The target is a thioredoxin-dependent peroxiredoxin.

Target sequence: MSVSVGQPIPDFTSQATSDTVVTPESLKGKQAVIYFYPKDHTPGCTTEGGDFRDHLQAFEATNTIIFGVSRDSLRTHENFREKQGYPFELISDPDEVLCGVFDVIHLKKFMGKESMGVVRSTFLIDADGNLAREWRGVKVKGHVEEVLEAARELNSAA

Starting binder sequence: GPEKEEEKQEELFENFQYTFEDLAEMFVDDELEKARKEGRSFEEVKDEVFERFKKKFPKMFEFALENGFMKPEDRDKQALEIFEEFFKLFSQ

Here is the predicted structure of the unmutated complex.
């Protein structure tokens, strides 16, 4: 069963940068933003991560922690995180397990070729571990500000 | 070996694909905003927007040609089709 707004997020165990292990239990007590992006070191993913980085203090003011997710290796994530100066951790999902939980892998067509790929998506999880909001097929421009406003609204209602 | 070379080419194509998609999305979004302010539709501006995109990111197109991801005779057709798909998404 994939995620559904208003329901507990399904179980998973994921590895992230800085020797961090992420589970639904480890997220409880804080709101969490989990954003899925196609690939490290690409322009959109760099801009999106940079926008989250630049708003980190505002997210922290809403009791919110941020994780980025892609199918890149931990080694690639550590290099990307260091190069961009991200103050949050990146989850490595090369086997697409976490992507499957959130149902973000879909058919993409590009220049006459078809492949399964990550559709840029973001999920806001409340402090009790329930999915509060989802964005699928995300356009990077303006997105982080929209997520931040949702995190503020969620925090105010708590 | 040939399997390792094929995997390397698949990775290069994947990097090209996501780079193209990201840059095209961001570029088209900005150009559509300008066109709307001028009272012009995407259909009126798409060819000139595409020409500006090619001029702004020439190394990306050159990389694609060098690696066989695009053929010189098909480059503009293939890339413009991708732009038109993004236009459909942005018009919703």
């Amino acid at each position: 069963m994939s995620v559904s707004v208003g329901q507990p997020i399904p179980d998973f165990t994921s590895q992230a940068t800085s020797d961090t292990v992420v589970t639904p239990e480890s997220l409880k007590g804080k709101q969490a933003v989990i954003y899925f992006y196609p690939k490290d070191h690409t322009p959109g993913c760099t801009t999106e991560g940079g926008d989250f980085r630049d708003h980190l203090q505002a997210f922290e003011a809403t009791n919110t922690i941020i994780f980025g997710v892609s199918r890149d290796s931990l080694r690639t994530h550590e290099n990307f995180r260091e190069k961009q100066g991200y103050p949050f951790e990146l989850i490595s999902d090369p086997d697409e397990v976490l992507c499957g939980v959130f149902d973000v892998i879909h058919l993409k067509k590009f220049m006459g070729k078809e492949s399964m790929g990550v559709v840029r998506s973001t999920f806001l999880i409340d402090a009790d571990g329930n999915l509060a909001r989802e964005w699928r097929g995300v356009k990077v421009k303006g997105h982080v500000e929209e997520v931040l406003e949702a995190a503020r609204e969620l925090n105010s209602a708590a | 070996g040939p399997e390792k070379e094929e995997e390397k080419q698949e990775e290069l194509f994947e990097n090209f694909q996501y780079t193209f998609e990201d840059l095209a999305e961001m570029f088209v979004d900005d150009e559509l905003e300008k066109a709307r302010k001028e009272g012009r539709s995407f259909e009126e501006v798409k060819d000139e927007v595409f020409e500006r995109f090619k001029k702004k990111f020439p190394k990306m197109f050159e990389f694609a040609l060098e690696n066989g991801f695009m053929k010189p005779e098909d480059r503009d057709k293939q890339a413009l089709e991708i732009f038109e798909e993004f236009f459909k998404l942005f018009s919703q």

Every structure here, and the effect of every mutation, is a computed prediction rather than a measurement.

## Position 90

What would you expect mutating the binder's phenylalanine 90 to asparagine to do to binding? Probably nothing, according to the prediction. Both side chains lie against the target's Lys139, and asparagine adds a hydrogen bond to it, while the binder's Asp29 loses its salt bridge to the target's Lys141. The ring seems dispensable, and the starting design stays.

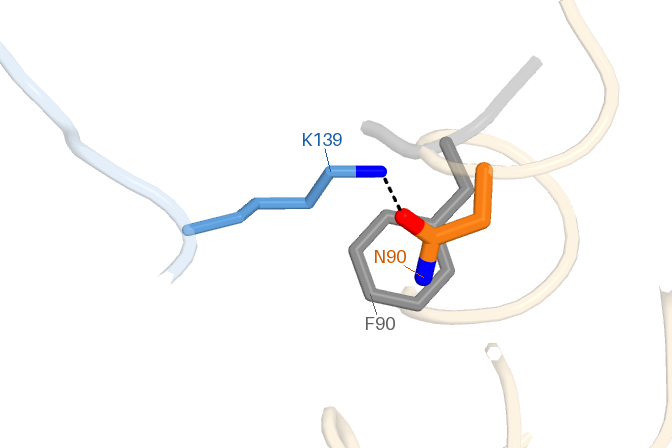
Phenylalanine 90 to asparagine beside Lys139, with the old side chain gray, the new one orange and target residues blue. Dashes in these pictures mark polar contacts in a single prediction; the description keeps to bonds found in a majority of the models.

## Position 21

What happens to binding if we go with glutamate 21 to proline? It is predicted to get much weaker. Proline still meets the target's Phe110 but gives up glutamate's salt bridge to the target's Lys108. It also lacks a backbone NH and may strain the binder's first helix, so either effect could be responsible.

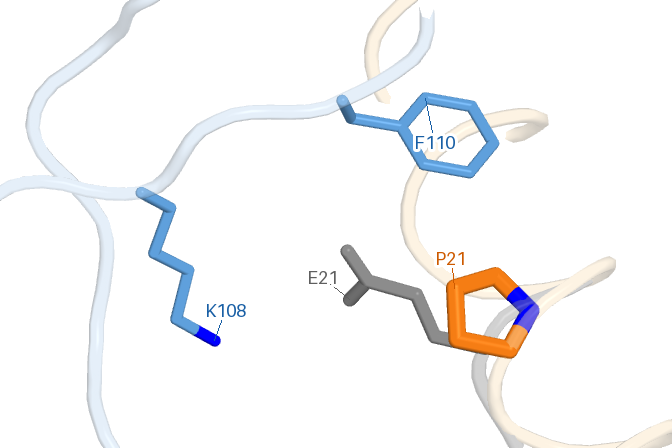
Glutamate 21 to proline, with the target's Lys108 and Phe110.

## Position 13

How does a design with phenylalanine 13 to tyrosine compare with the best design so far? It matches it closely in predicted affinity. Either ring rests against the target's Phe110 and Lys113, and the added hydroxyl finds no new partner. Phenylalanine stays.

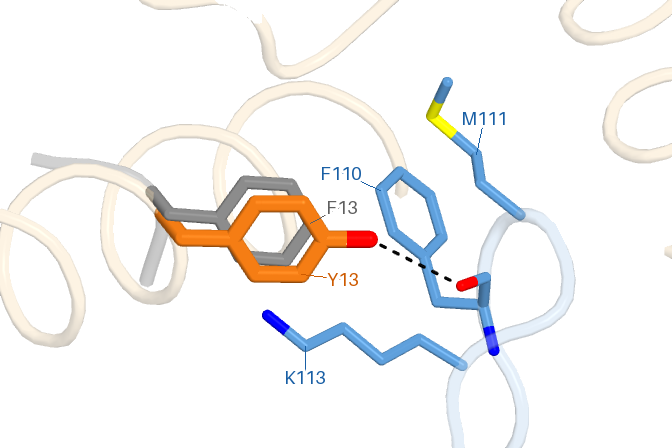
Phenylalanine 13 to tyrosine, with the target's Phe110, Met111 and Lys113.

## Positions 14, 30 and 70

How would you rate glutamate 14 to aspartate, aspartate 30 to glycine and methionine 70 to glutamine together? Very harmful to predicted binding, and the binder can no longer be placed reliably. Originally, Glu14 forms salt bridges with the target's Lys39 and Arg71, Asp30 pairs with its Lys141, and Met70, in a binder loop, touches its Met111. Shorter reach, lost charge and added polarity could each contribute.

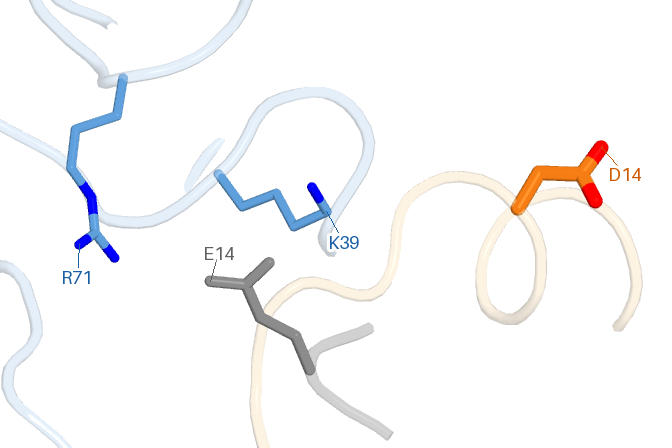
Glutamate 14 to aspartate, laid onto the earlier design's pose, with the target's Lys39 and Arg71.

## Positions 13, 15 and 22

What would you expect from phenylalanine 13 to leucine, asparagine 15 to glutamine and aspartate 22 to serine? Probably weaker binding, the prediction says. Leu13 only grazes the target's Phe110 and Lys113, and Gln15 only skims its loop from Lys39 to Thr42.

Ser22 keeps aspartate's contact with the target's Pro43 and hydrogen bond to the Gly44 backbone, but loses the hydrogen bond to Thr42 and the salt bridge to Arg120. These losses plausibly add up, though their shares are unknown.

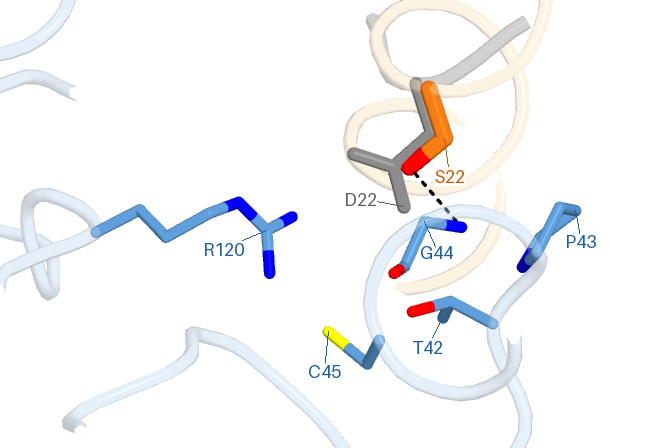
Aspartate 22 to serine, with the target's Thr42, Pro43, Gly44, Cys45 and Arg120.

## Positions 17, 18 and 22

What happens with glutamine 17 to leucine, tyrosine 18 to phenylalanine and aspartate 22 to glutamate? Predicted binding gets much weaker, and the binder's placement becomes uncertain. Beforehand, Gln17 lies against the target's Phe110, and Tyr18 touches its Pro38 and Lys39 while hydrogen bonding to its Arg71. Phenylalanine lacks the hydroxyl for that bond, and glutamate may be too long for aspartate's site, but no single mutation can be blamed.

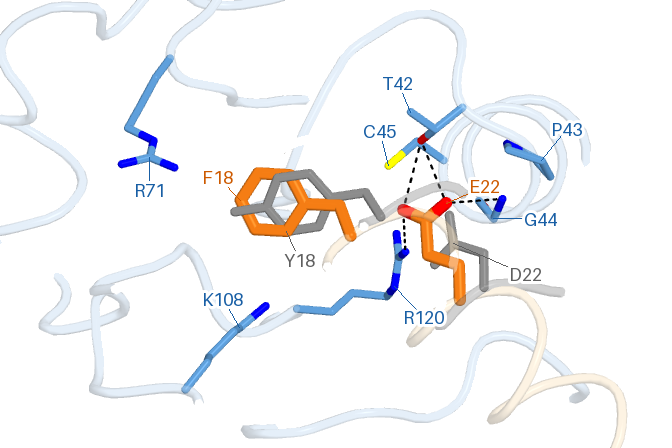
Tyrosine 18 to phenylalanine and aspartate 22 to glutamate, with target residues including Thr42, Arg71 and Arg120.

## Position 78

How does glutamine 78 to tyrosine, in the binder's fourth helix, compare? It far outperforms the best design so far in predicted affinity, and takes its place. Glutamine touches the target's Met111, whereas tyrosine reaches Gly112 as well. The binder's Phe20, Phe61 and Ala64 also come into contact with Met111, although Ile82 lets go of it and Asp29 loses its salt bridge to the target's Lys141. The ring probably helps complete a hydrophobic pocket around the methionine.

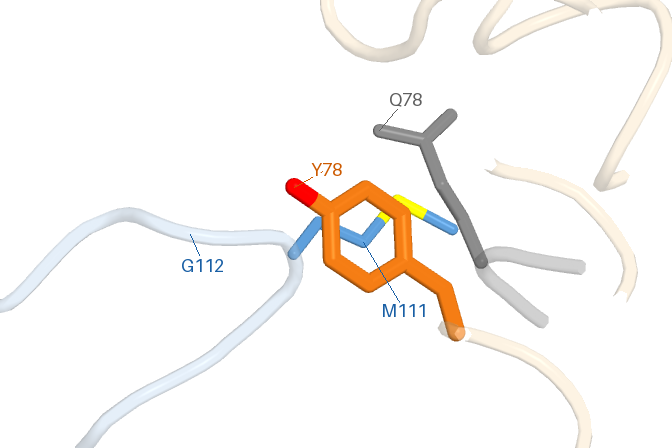
Glutamine 78 to tyrosine, with the target's Met111 and Gly112.

## Positions 19, 33 and 90

How would you rate threonine 19 to serine, glutamate 33 to lysine and phenylalanine 90 to asparagine? Most likely neutral for predicted binding. Serine keeps threonine's contact with the target's Pro43. Lys33 brushes the target's Lys141, where glutamate has no lasting contact, and Asn90 meets its Lys139 more lightly than the ring does. None of these mutations is kept here.

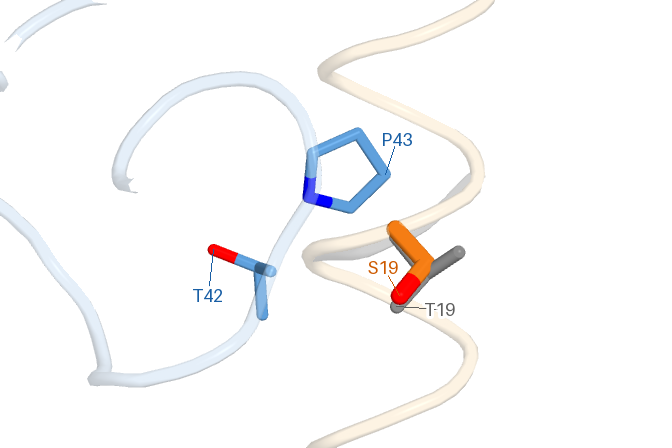
Threonine 19 to serine, with the target's Thr42 and Pro43.

## Positions 15, 19 and 90

What would you expect from asparagine 15 to phenylalanine, threonine 19 to serine and phenylalanine 90 to asparagine? Probably stronger binding, by the prediction, and all three are carried forward. Asn15 only grazes the target's Lys39, while Phe15 settles against its His41 and Thr42. Ser19 stays on the target's Pro43, Asn90 loosens the contact with its Lys139, and the binder's Glu25 loses a hydrogen bond to the target's Val140 backbone. The new ring offers more surface to bury, but it is never tried alone, so the gain belongs to the combination.

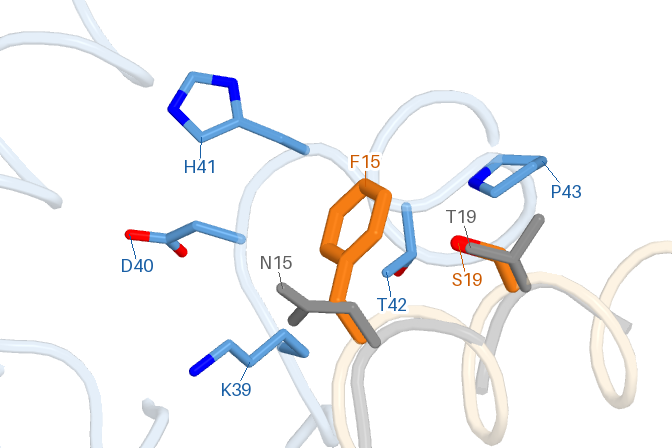
Asparagine 15 to phenylalanine and threonine 19 to serine, with the target's Lys39 through Pro43.

## Position 33

What happens if we go with glutamate 33 to aspartate? Predicted binding is roughly unchanged, so glutamate stays. Aspartate gains a salt bridge to the target's Lys141, which the binder's Asp30 already engages. Another charge pair at the edge of the interface may be worth little.

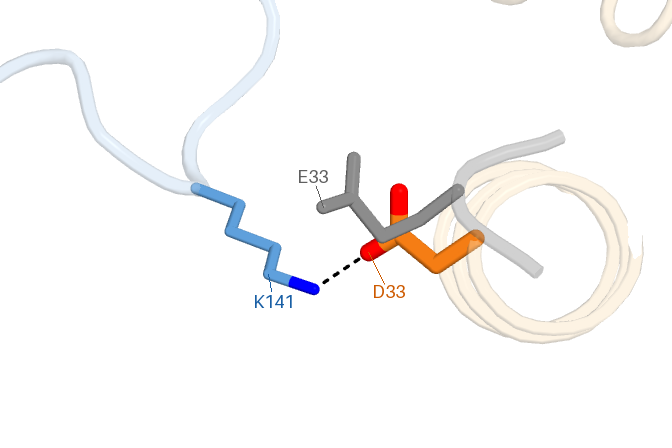
Aspartate in place of glutamate 33, with the target's Lys141.

## Position 61

How does phenylalanine 61 to valine, in the binder's third helix, compare with the best design so far? It falls short in predicted affinity. Valine does not hold the ring's contact with the target's Met111, and the binder's Phe20 and Ala64 lose theirs too. The smaller side chain appears to loosen the pocket, and a new hydrogen bond from Asn90 to the target's Lys139 does not compensate.

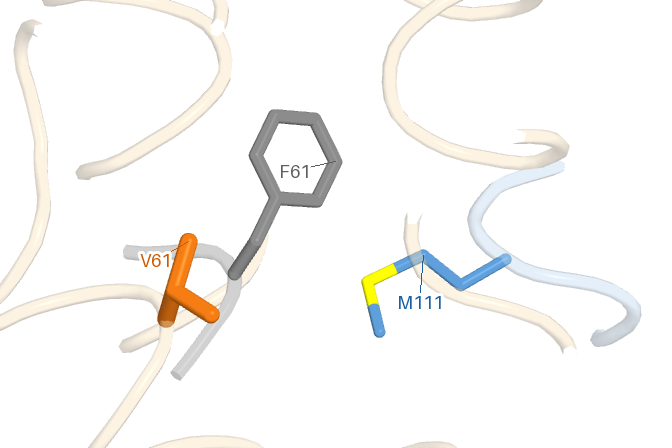
Phenylalanine 61 to valine, with the target's Met111.

## Position 22

How would you rate aspartate 22 to asparagine? Very harmful to predicted binding. Asparagine still touches the target's Pro43 and Gly44 and bonds to Thr42, but the salt bridge to Arg120 becomes a hydrogen bond and the bond to the Gly44 backbone disappears. The binder's Tyr18 also loses its bond to the target's Arg71, though Asp29 regains its bridge to the target's Lys141.

Because the two side chains are nearly the same size, charge probably matters. A carboxylate suits both an arginine and the backbone NH groups at the start of a helix.

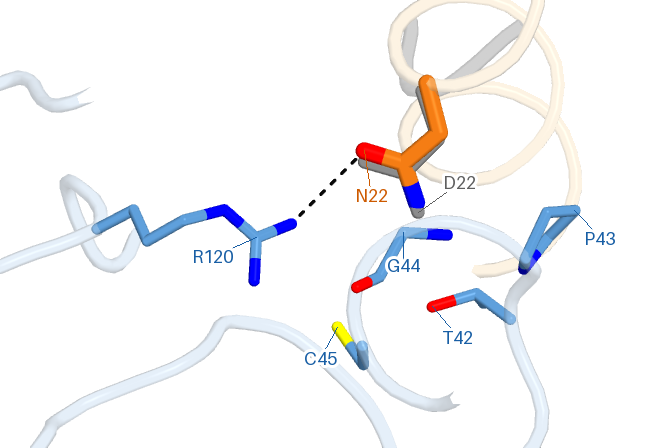
Aspartate 22 to asparagine, with the target's Thr42, Pro43, Gly44, Cys45 and Arg120.

## Positions 23, 61 and 78

What would you expect from leucine 23 to lysine, phenylalanine 61 to tyrosine and tyrosine 78 to serine? Probably a loss of predicted affinity. Lys23 retains the contact with the target's Pro43, and Tyr61 the one with its Met111, but Ser78 hardly reaches Met111 and leaves Gly112. This fits the earlier benefit of a ring at 78, although the other mutations may contribute.

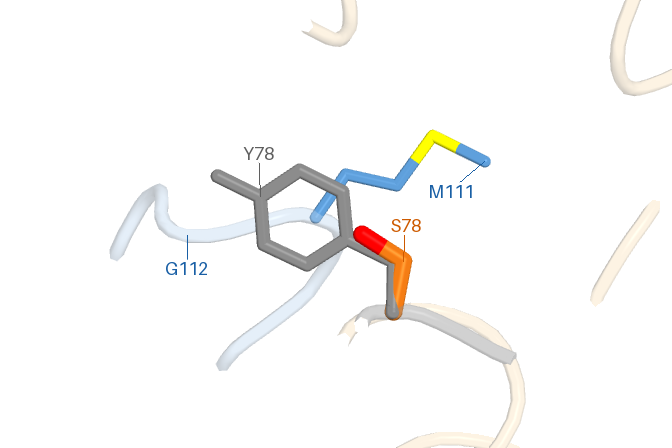
Tyrosine 78 to serine, with the target's Met111 and Gly112.

## Position 89

What happens with leucine 89 to isoleucine? Very little changes in predicted binding, and leucine stays. Its faint contact with the target's Gly137 disappears, as does the salt bridge from the binder's Asp30 to the target's Lys141. Neither seems essential.

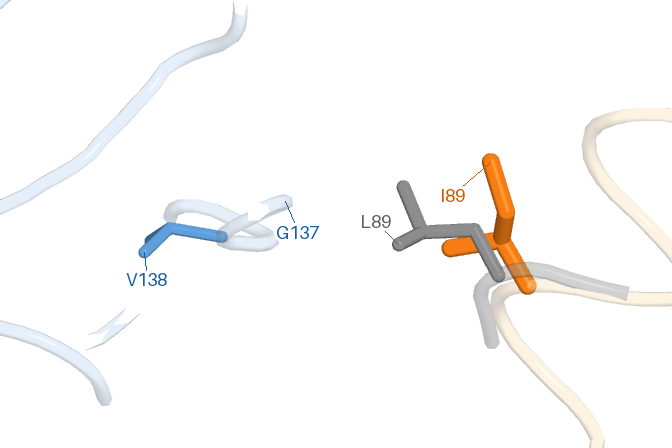
Leucine 89 to isoleucine, with the target's Gly137 and Val138.

## Position 23

How does leucine 23 to phenylalanine compare with the best design so far? The two are closely matched in predicted affinity. Both side chains rest on the target's Pro43, and the larger one reaches nothing new, so leucine remains.

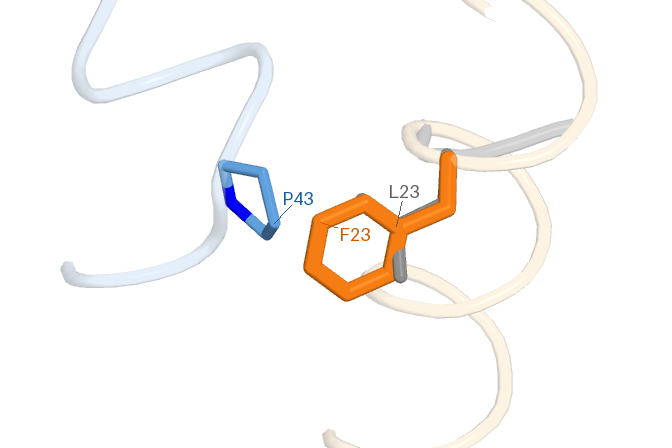
Leucine 23 to phenylalanine, with the target's Pro43.

## Position 16

How would you rate phenylalanine 16 to tryptophan? Most likely harmful, the prediction says. Tryptophan keeps the contacts with the target's Phe110 and Met111, and the binder's Ile82 returns to Met111. However, the binder's Phe13, Tyr18 and Phe20 lose touch with the target's Lys113, Lys108 and Met111, respectively. The larger ring may push its neighbors out of place.

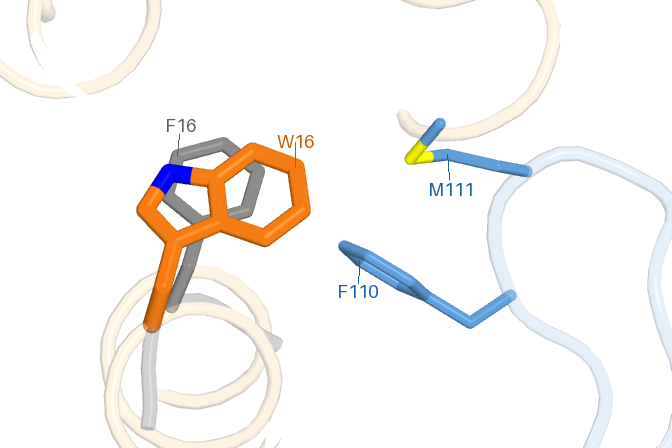
Phenylalanine 16 to tryptophan, with the target's Phe110 and Met111.

## What the target wants

The best design overall carries asparagine 15 to phenylalanine, threonine 19 to serine, glutamine 78 to tyrosine and phenylalanine 90 to asparagine. It is predicted to bind far better than the starting design, with a confidently modelled interface.

Final binder sequence: GPEKEEEKQEELFEFFQYSFEDLAEMFVDDELEKARKEGRSFEEVKDEVFERFKKKFPKMFEFALENGFMKPEDRDKYALEIFEEFFKLNSQ

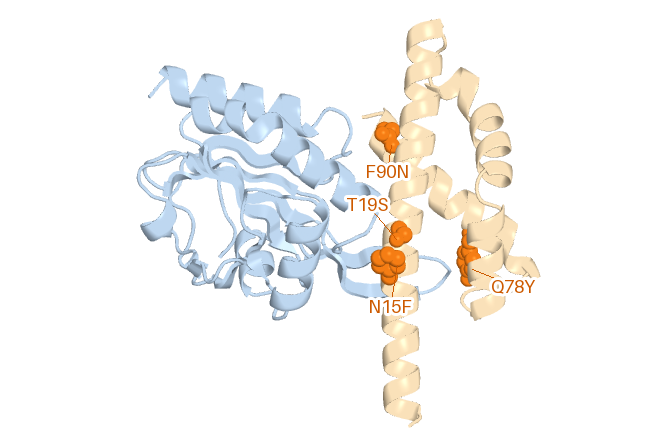
The final complex, with the target pale blue, the binder pale orange and the mutated side chains as orange spheres.

The predictions favor a close-fitting aromatic cluster around the target's Phe110 and Met111, built from the binder's Phe16, Phe20, Phe61 and Tyr78, with either phenylalanine or tyrosine at 13. They also favor aspartate at 22, facing the target's Thr42, Gly44 and Arg120.

The best design keeps Glu21 against the target's Lys108, Glu14 against its Lys39 and Arg71, and Tyr18 bonded to Arg71, and adds Phe15 against its His41 and Thr42. Evidence for positions 14, 15 and 18 comes only from combined mutations.

Binder positions 19, 23, 33, 89 and 90 tolerate some change, and salt bridges to the target's Lys141 seem to count for little. The predictions argue against removing the charge at 22, placing proline at 21, shrinking the rings at 61 or 78, and enlarging 16 to tryptophan.